Biochemist: The target is a dinitrogenase iron-molybdenum cofactor protein from Mycoplasmatota, or possibly one domain of it.

Target sequence: MLVVAIAVKDNLIAQHFGHCDYFKVYEVENNQIKNDYQIKNPPHQKGALPNFLYQNNINVVITGNLGEMAVNNLVNLGIEAIRGVEGQPEEIIKKYLNNTLESSNVICEEHQNHNH

Starting nanobody, numbered sequentially: QVQLVESGGGSVQAGGSLRLSCAASGNTLIVRAYGWFRQAPGKEREGVAALHRLLGRTYYADSVKGRFTVSLDNAKNTVYLQMNSLKPEDTALYYCAAMDLSKINVTLEPSDYAYWGQGTQVTVSA

The predicted pose of the binder on its target:
Amino acid sequence: MLVVAIAVKDNLIAQHFGHCDYFKVYEVENNQIKNDYQIKNPPHQKGALPNFLYQNNINVVITGNLGEMAVNNLVNLGIEAIRGVEGQPEEIIKKYLNNTLESSNVICEEHQNHNH
Amino acid sequence: QVQLVESGGGSVQAGGSLRLSCAASGNTLIVRAYGWFRQAPGKEREGVAALHRLLGRTYYADSVKGRFTVSLDNAKNTVYLQMNSLKPEDTALYYCAAMDLSKINVTLEPSDYAYWGQGTQVTVSA
């Protein structure tokens, strides 16, 4: 079982990991989507999101933008981080599973709890 | 940092089999995929097989499809290449490599792999 979370804002992949509305979660087995659900983004706290995802048994997180510190925190918890992605969650998960997901190579500074 | 150490190379007659091993150590959580590459004298390094660490999906060069199998033992962090029906043209120095998280898609392109082992020689005689 592989559990993939996609950060969502306004029905698209969120461009700011910490400011998404929710995570769209896909449970994958044998390269097929077996289940999907949503989990709300928790109240903003510095550094809280990687542990939140870990506690929800997330194996992979896909988002539009993600800072180096957040990547390191996710990796230390055993969560694969994929950044620089655009589009709708339903398209993104299919491309990820089919080895055709592309990165836009957009990099910007990111705070896990974006307050300003 | 990821360290990779290959073993299992040797000499075999055409039609024979060998199994290569690659012990991965260090921070293997940053590995997106493992790959096997080979280089014959005077030739460019070429991709042979790859495996996505989390999905387990495998990829093969056309020249080895149906003869070679890549696999991963997660408990041992060890990648294997089972080579069956070996041909003299399979003679090469074989390398294990690891793709980090800077790439999303698994490829057989050497330039997409960040960490490399020292290589193990495979020689197939006619």

Where is the site?

Structural biologist: It spans the target's helical Val75 and Tyr96, strand residues Leu2, Glu80 and Ile82, and the loop from Asn99 to Ser103. All structures and binding outcomes here are computed, not measured.

Biochemist: Each candidate faces the incumbent, the best design so far. Gain, loss or no change from L54E?

Structural biologist: A large predicted loss. The binder's Leu54, in CDR2, rests against target Glu80, so a glutamate plausibly brings charge repulsion. The candidate cannot be placed reliably.

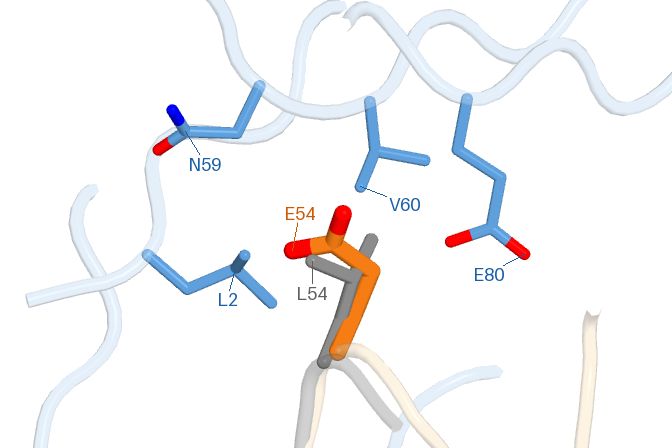
L54E near target Leu2, Asn59, Val60 and Glu80, with the old side chain gray, the new orange and the target blue. Dashes in these pictures mark polar contacts in a single prediction; the text follows the consensus of the predictions, so the two can differ.

Biochemist: Does L101F/N105S improve affinity?

Structural biologist: No, predicted affinity drops. In CDR3, Phe101 presses on target Val75 and Glu80, which leucine only grazes. Ser105 still hydrogen-bonds to the target loop's backbone but loses asparagine's packing there. That loss may matter, though either edit could be responsible.

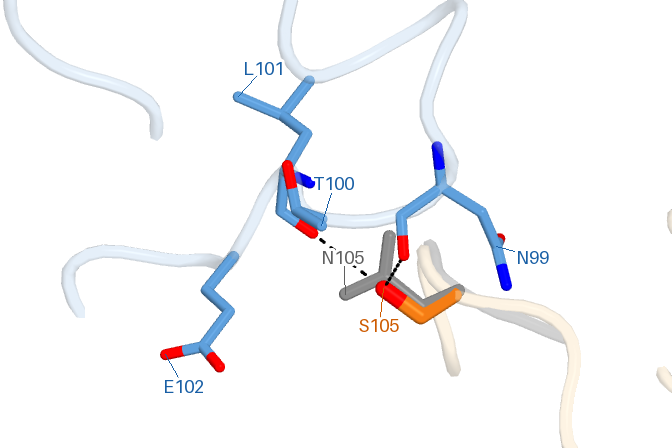
N105S beside target Asn99, Thr100, Leu101 and Glu102.

Biochemist: Does L54I disrupt association with the target?

Structural biologist: Yes, modelled association weakens. Isoleucine keeps the contact with target Glu80 and adds Val75, Gly78 and Ile79, so the contacts alone don't explain the decline.

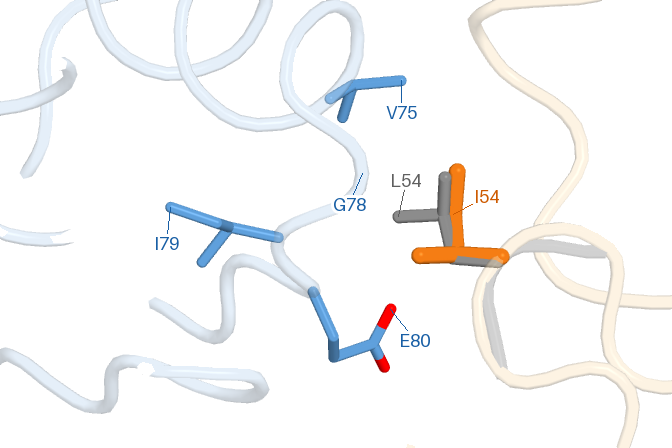
L54I near target Val75, Gly78, Ile79 and Glu80, with the old binder laid onto the new pose.

Biochemist: Does N105R favour binding or disfavour it?

Structural biologist: The prediction favours it, making this the incumbent. Arginine gives up asparagine's backbone hydrogen bonds to target Thr100 and Leu101, but stays against Asn99 and Thr100 and forms a salt bridge with Glu102. The charge pairing probably repays the loss.

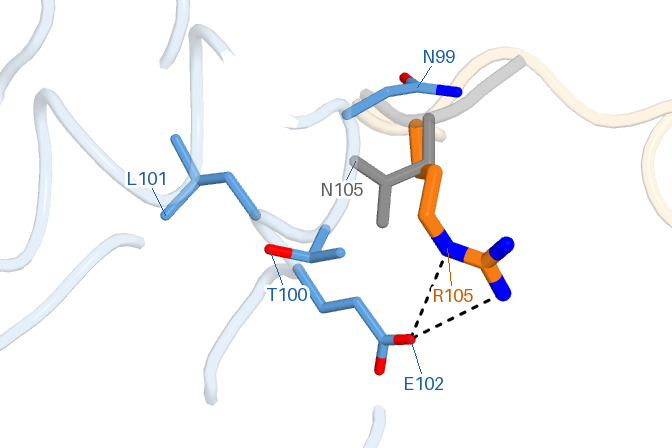
N105R beside the target loop from Asn99 to Glu102.

Biochemist: Is L54K/V106H predicted to be the better binder?

Structural biologist: No, predicted far worse, with no dependable pose. The incumbent's Leu54 touches target Gly78 and Glu80, while its Val106 backbone hydrogen-bonds to target Asn99. Position 54 may tolerate neither charge, but the histidine confounds that reading.

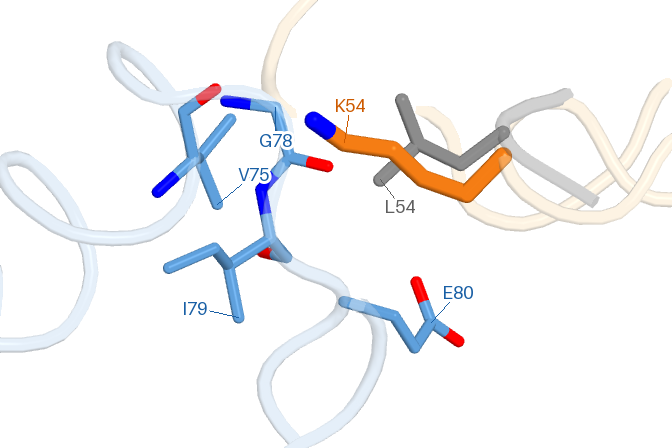
L54K near target Val75, Gly78, Ile79 and Glu80, with the variant laid onto the earlier pose.

Biochemist: How would K103S/R105N change the interaction?

Structural biologist: It would be expected to weaken it. Neither lysine nor serine at CDR3 position 103 holds a target contact. Restoring Asn105 trades the bridge to target Glu102 for packing and a backbone hydrogen bond at Leu101, the likelier cause.

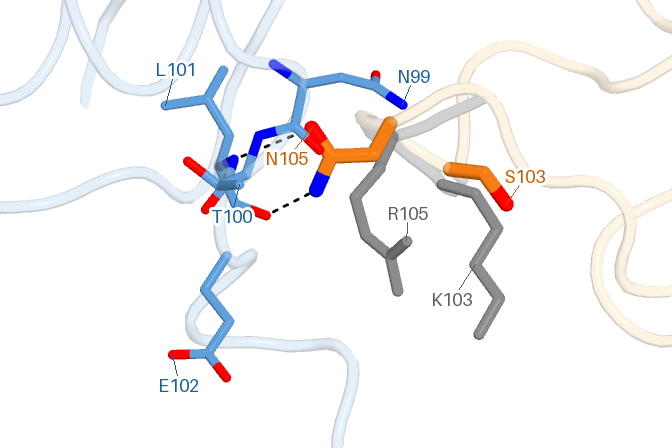
K103S/R105N with target Asn99, Thr100, Leu101 and Glu102.

Biochemist: Gain, loss or no change from R53H/R105N?

Structural biologist: A predicted loss. CDR2's Arg53 only brushes target Val75, and histidine finds no lasting partner. Asn105 again lacks the bridge to target Glu102, consistent with arginine being preferred to asparagine.

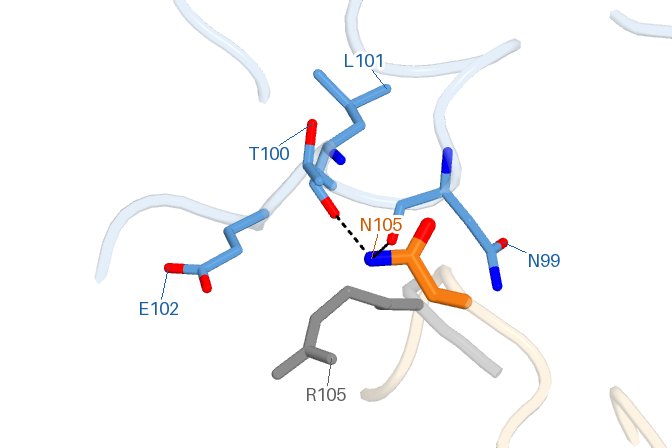
R105N beside the target loop from Asn99 to Glu102.

Biochemist: Does L29H/Y59I improve affinity?

Structural biologist: No, computed affinity is about steady, so the incumbent stays. CDR1's position 29 shifts from target Val75 to Gly78, and CDR2's position 59 loses target Asn99. New contacts, binder Leu54 with target Leu2 and binder Arg57 with target Asn98, may compensate.

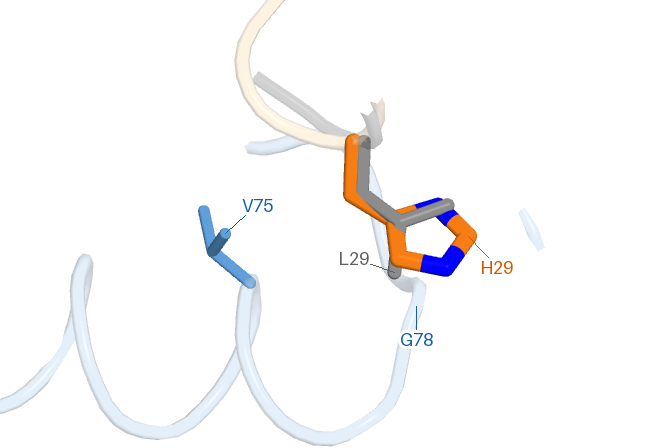
L29H near target Val75 and Gly78, with the old binder laid onto the new pose.

Biochemist: Does H52R/R105L disrupt association?

Structural biologist: No, predicted association is greatly promoted, and both edits carry forward. In CDR2, Arg52 replaces histidine's hydrogen bond to target Glu80 with a salt bridge and reaches Tyr96. The binder's Leu105 surrenders the Glu102 bridge but lies along target Asn99 through Glu102. Charge pairing and broader packing may both help; their shares are unknown.

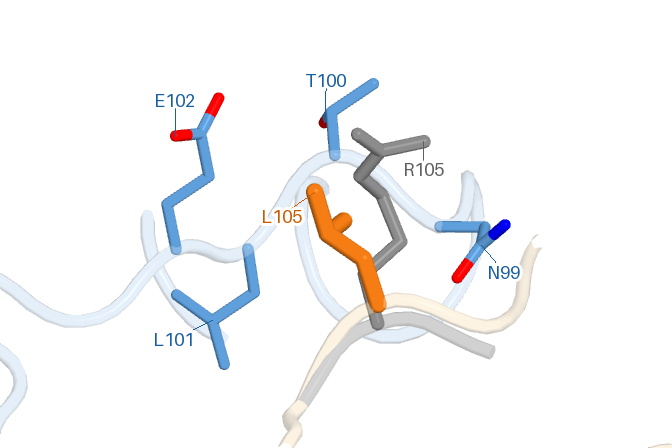
R105L beside target Asn99, Thr100, Leu101 and Glu102.

Biochemist: Does R57T favour binding or disfavour it?

Structural biologist: Neither, the prediction suggests, and it isn't kept. This CDR2 threonine still touches target Asn31 but loses arginine's hydrogen bond to the Leu97 backbone. Meanwhile, binder Arg52 exchanges its bridge to target Glu80 for a bond to Tyr96's backbone.

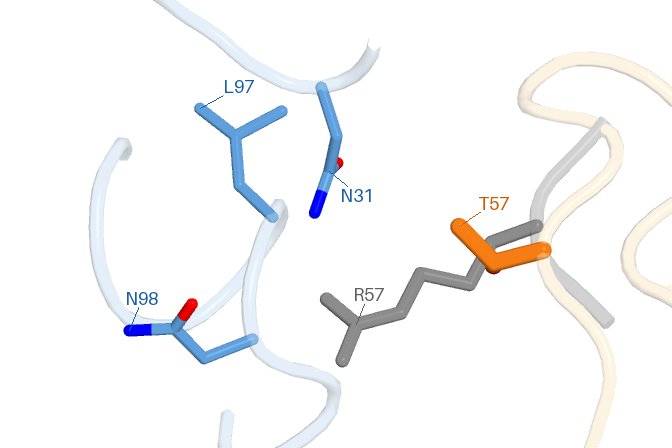
R57T near target Asn31, Leu97 and Asn98.

Biochemist: Is L55F/R57Y predicted to be the better binder?

Structural biologist: No, predicted much worse. CDR2's Leu55 nestles against target Leu2, Tyr96 and Leu97, with binder Arg57 alongside. Two aromatic rings might crowd this patch, but there is no trustworthy pose to check.

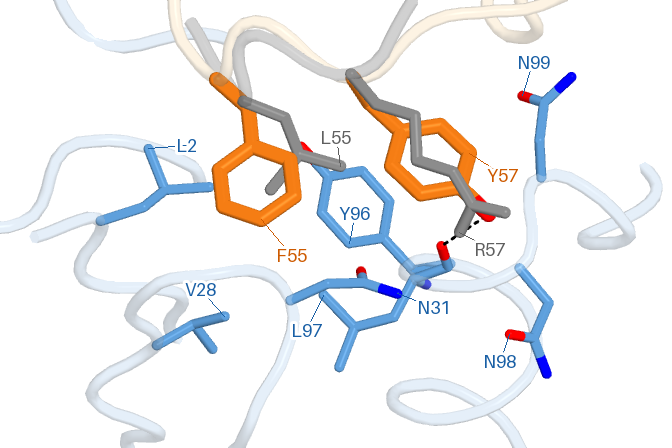
L55F/R57Y with target residues including Leu2, Asn31, Tyr96 and Leu97.

Biochemist: How would D112S change the interaction?

Structural biologist: By prediction, it likely wouldn't, and the incumbent stands. Neither side chain at this CDR3 position engages the target consistently.

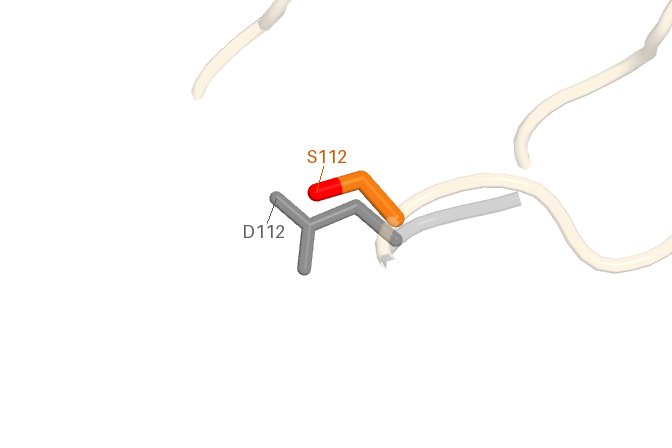
D112S, with no target residue close enough to draw.

Biochemist: Gain, loss or no change from L29P/R57D?

Structural biologist: A predicted gain, giving a new incumbent. Pro29 largely relinquishes target Val75, which binder Ile30 picks up. Asp57 hydrogen-bonds to target Asn31 and releases Leu97. Binder Arg52 leaves target Glu80 to bond with the backbones of Tyr96 and Leu97. This rearranged network may help, though neither edit is isolated.

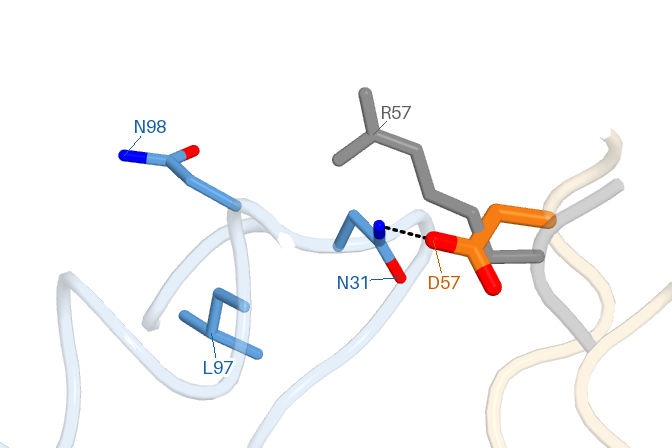
R57D near target Asn31, Leu97 and Asn98.

Biochemist: Does L55F/L105I improve affinity?

Structural biologist: No, modelled affinity falls. Phe55 keeps target Leu2 and trades Tyr96 for Val28, Asn31 and Leu97, while Ile105 adds target Asn99. However, binder Asp57 loses its bond to Asn31, and binder Arg53 and Leu101 lose their respective salt bridge and packing with target Glu80. Those losses may outweigh the additions.

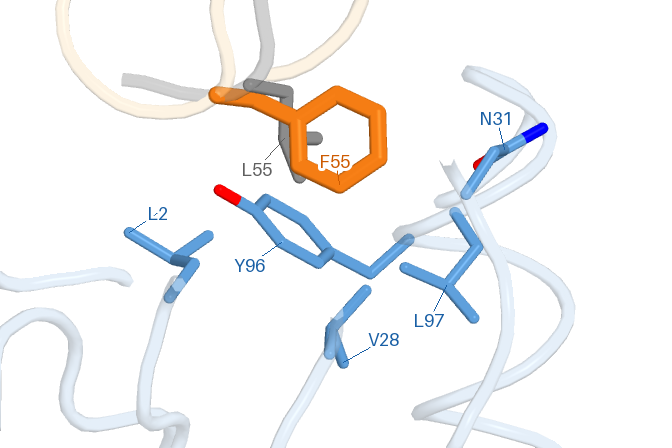
L55F among target Leu2, Val28, Asn31, Tyr96 and Leu97.

Biochemist: Does L101P/I104L disrupt association?

Structural biologist: Yes, predicted association suffers. Proline drops leucine's contact with target Glu80. CDR3's Leu104 retains target Ile82, Leu101 and Ser103 and adds Glu102. The binder's Arg53 bridge and Asp57 hydrogen bond vanish again, perhaps contributing.

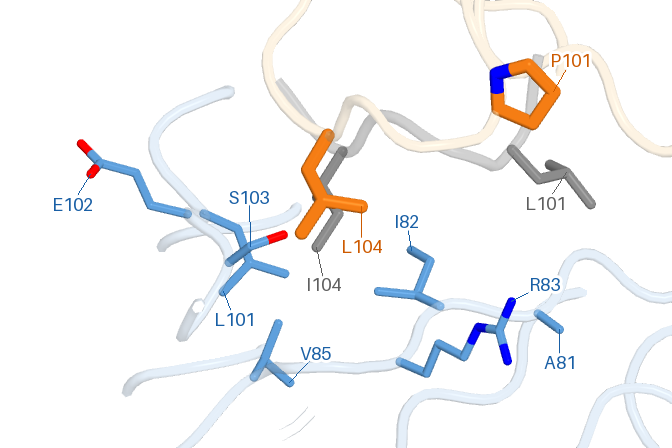
L101P/I104L with target residues including Ile82, Leu101, Glu102 and Ser103.

Biochemist: Does I30L/R32M favour binding or disfavour it?

Structural biologist: It is predicted to disfavour it. In CDR1, Leu30 preserves the contact with target Val75. Arg32 bridges to target Glu80, leans on Ile82 and bonds to Ala81's backbone, whereas neutral methionine merely skims Glu80, making it the likelier cause.

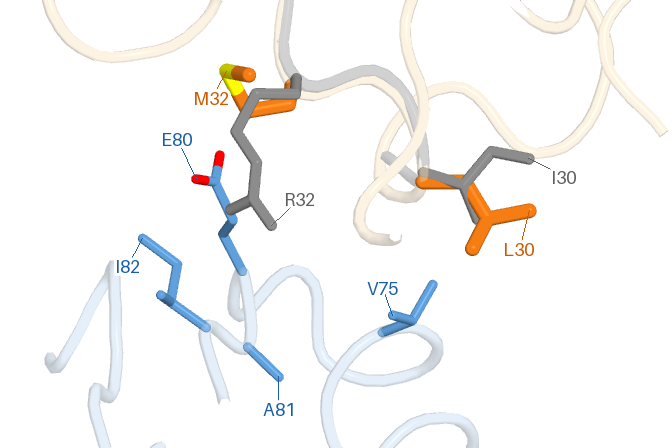
I30L/R32M near target Val75, Glu80, Ala81 and Ile82.

Biochemist: Which design is best overall?

Structural biologist: The one carrying L29P/H52R/R57D/N105L, predicted to bind far better than the start.

Its sequence: QVQLVESGGGSVQAGGSLRLSCAASGNTPIVRAYGWFRQAPGKEREGVAALRRLLGDTYYADSVKGRFTVSLDNAKNTVYLQMNSLKPEDTALYYCAAMDLSKILVTLEPSDYAYWGQGTQVTVSA

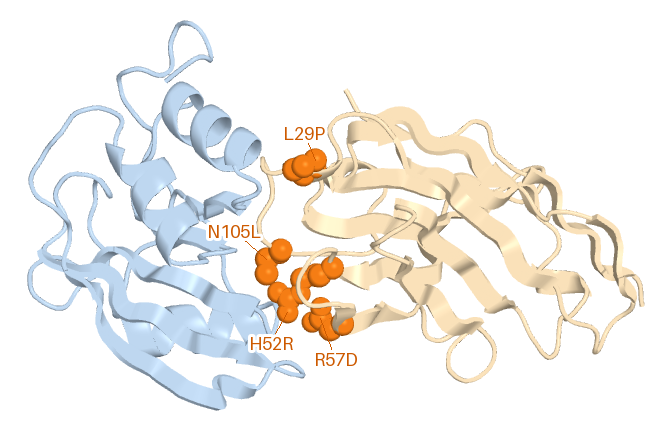
The final complex, with the target pale blue, the binder pale orange and side chains that differ from the start as orange spheres.

Biochemist: What does this target want from a binder?

Structural biologist: The predictions favour positive charge near target Glu80, supplied by binder Arg32 and Arg53, amid aliphatic packing. Binder Ile30 covers target Val75, binder Leu54 and Leu55 meet target Leu2, and binder Ile104 meets target Ile82.

They also favour hydrogen bonds from binder Arg52 to the target's Tyr96 and Leu97 backbones and from binder Asp57 to target Asn31, with binder Leu105 along the target loop. Each of those three arrives with another edit, so individual credit is uncertain.

They discourage glutamate or isoleucine at binder position 54 and, on evidence from paired edits, lysine at 54, phenylalanine at 55, small polar residues at 105 and removing Arg32. Extra contacts alone do not ensure better predicted binding.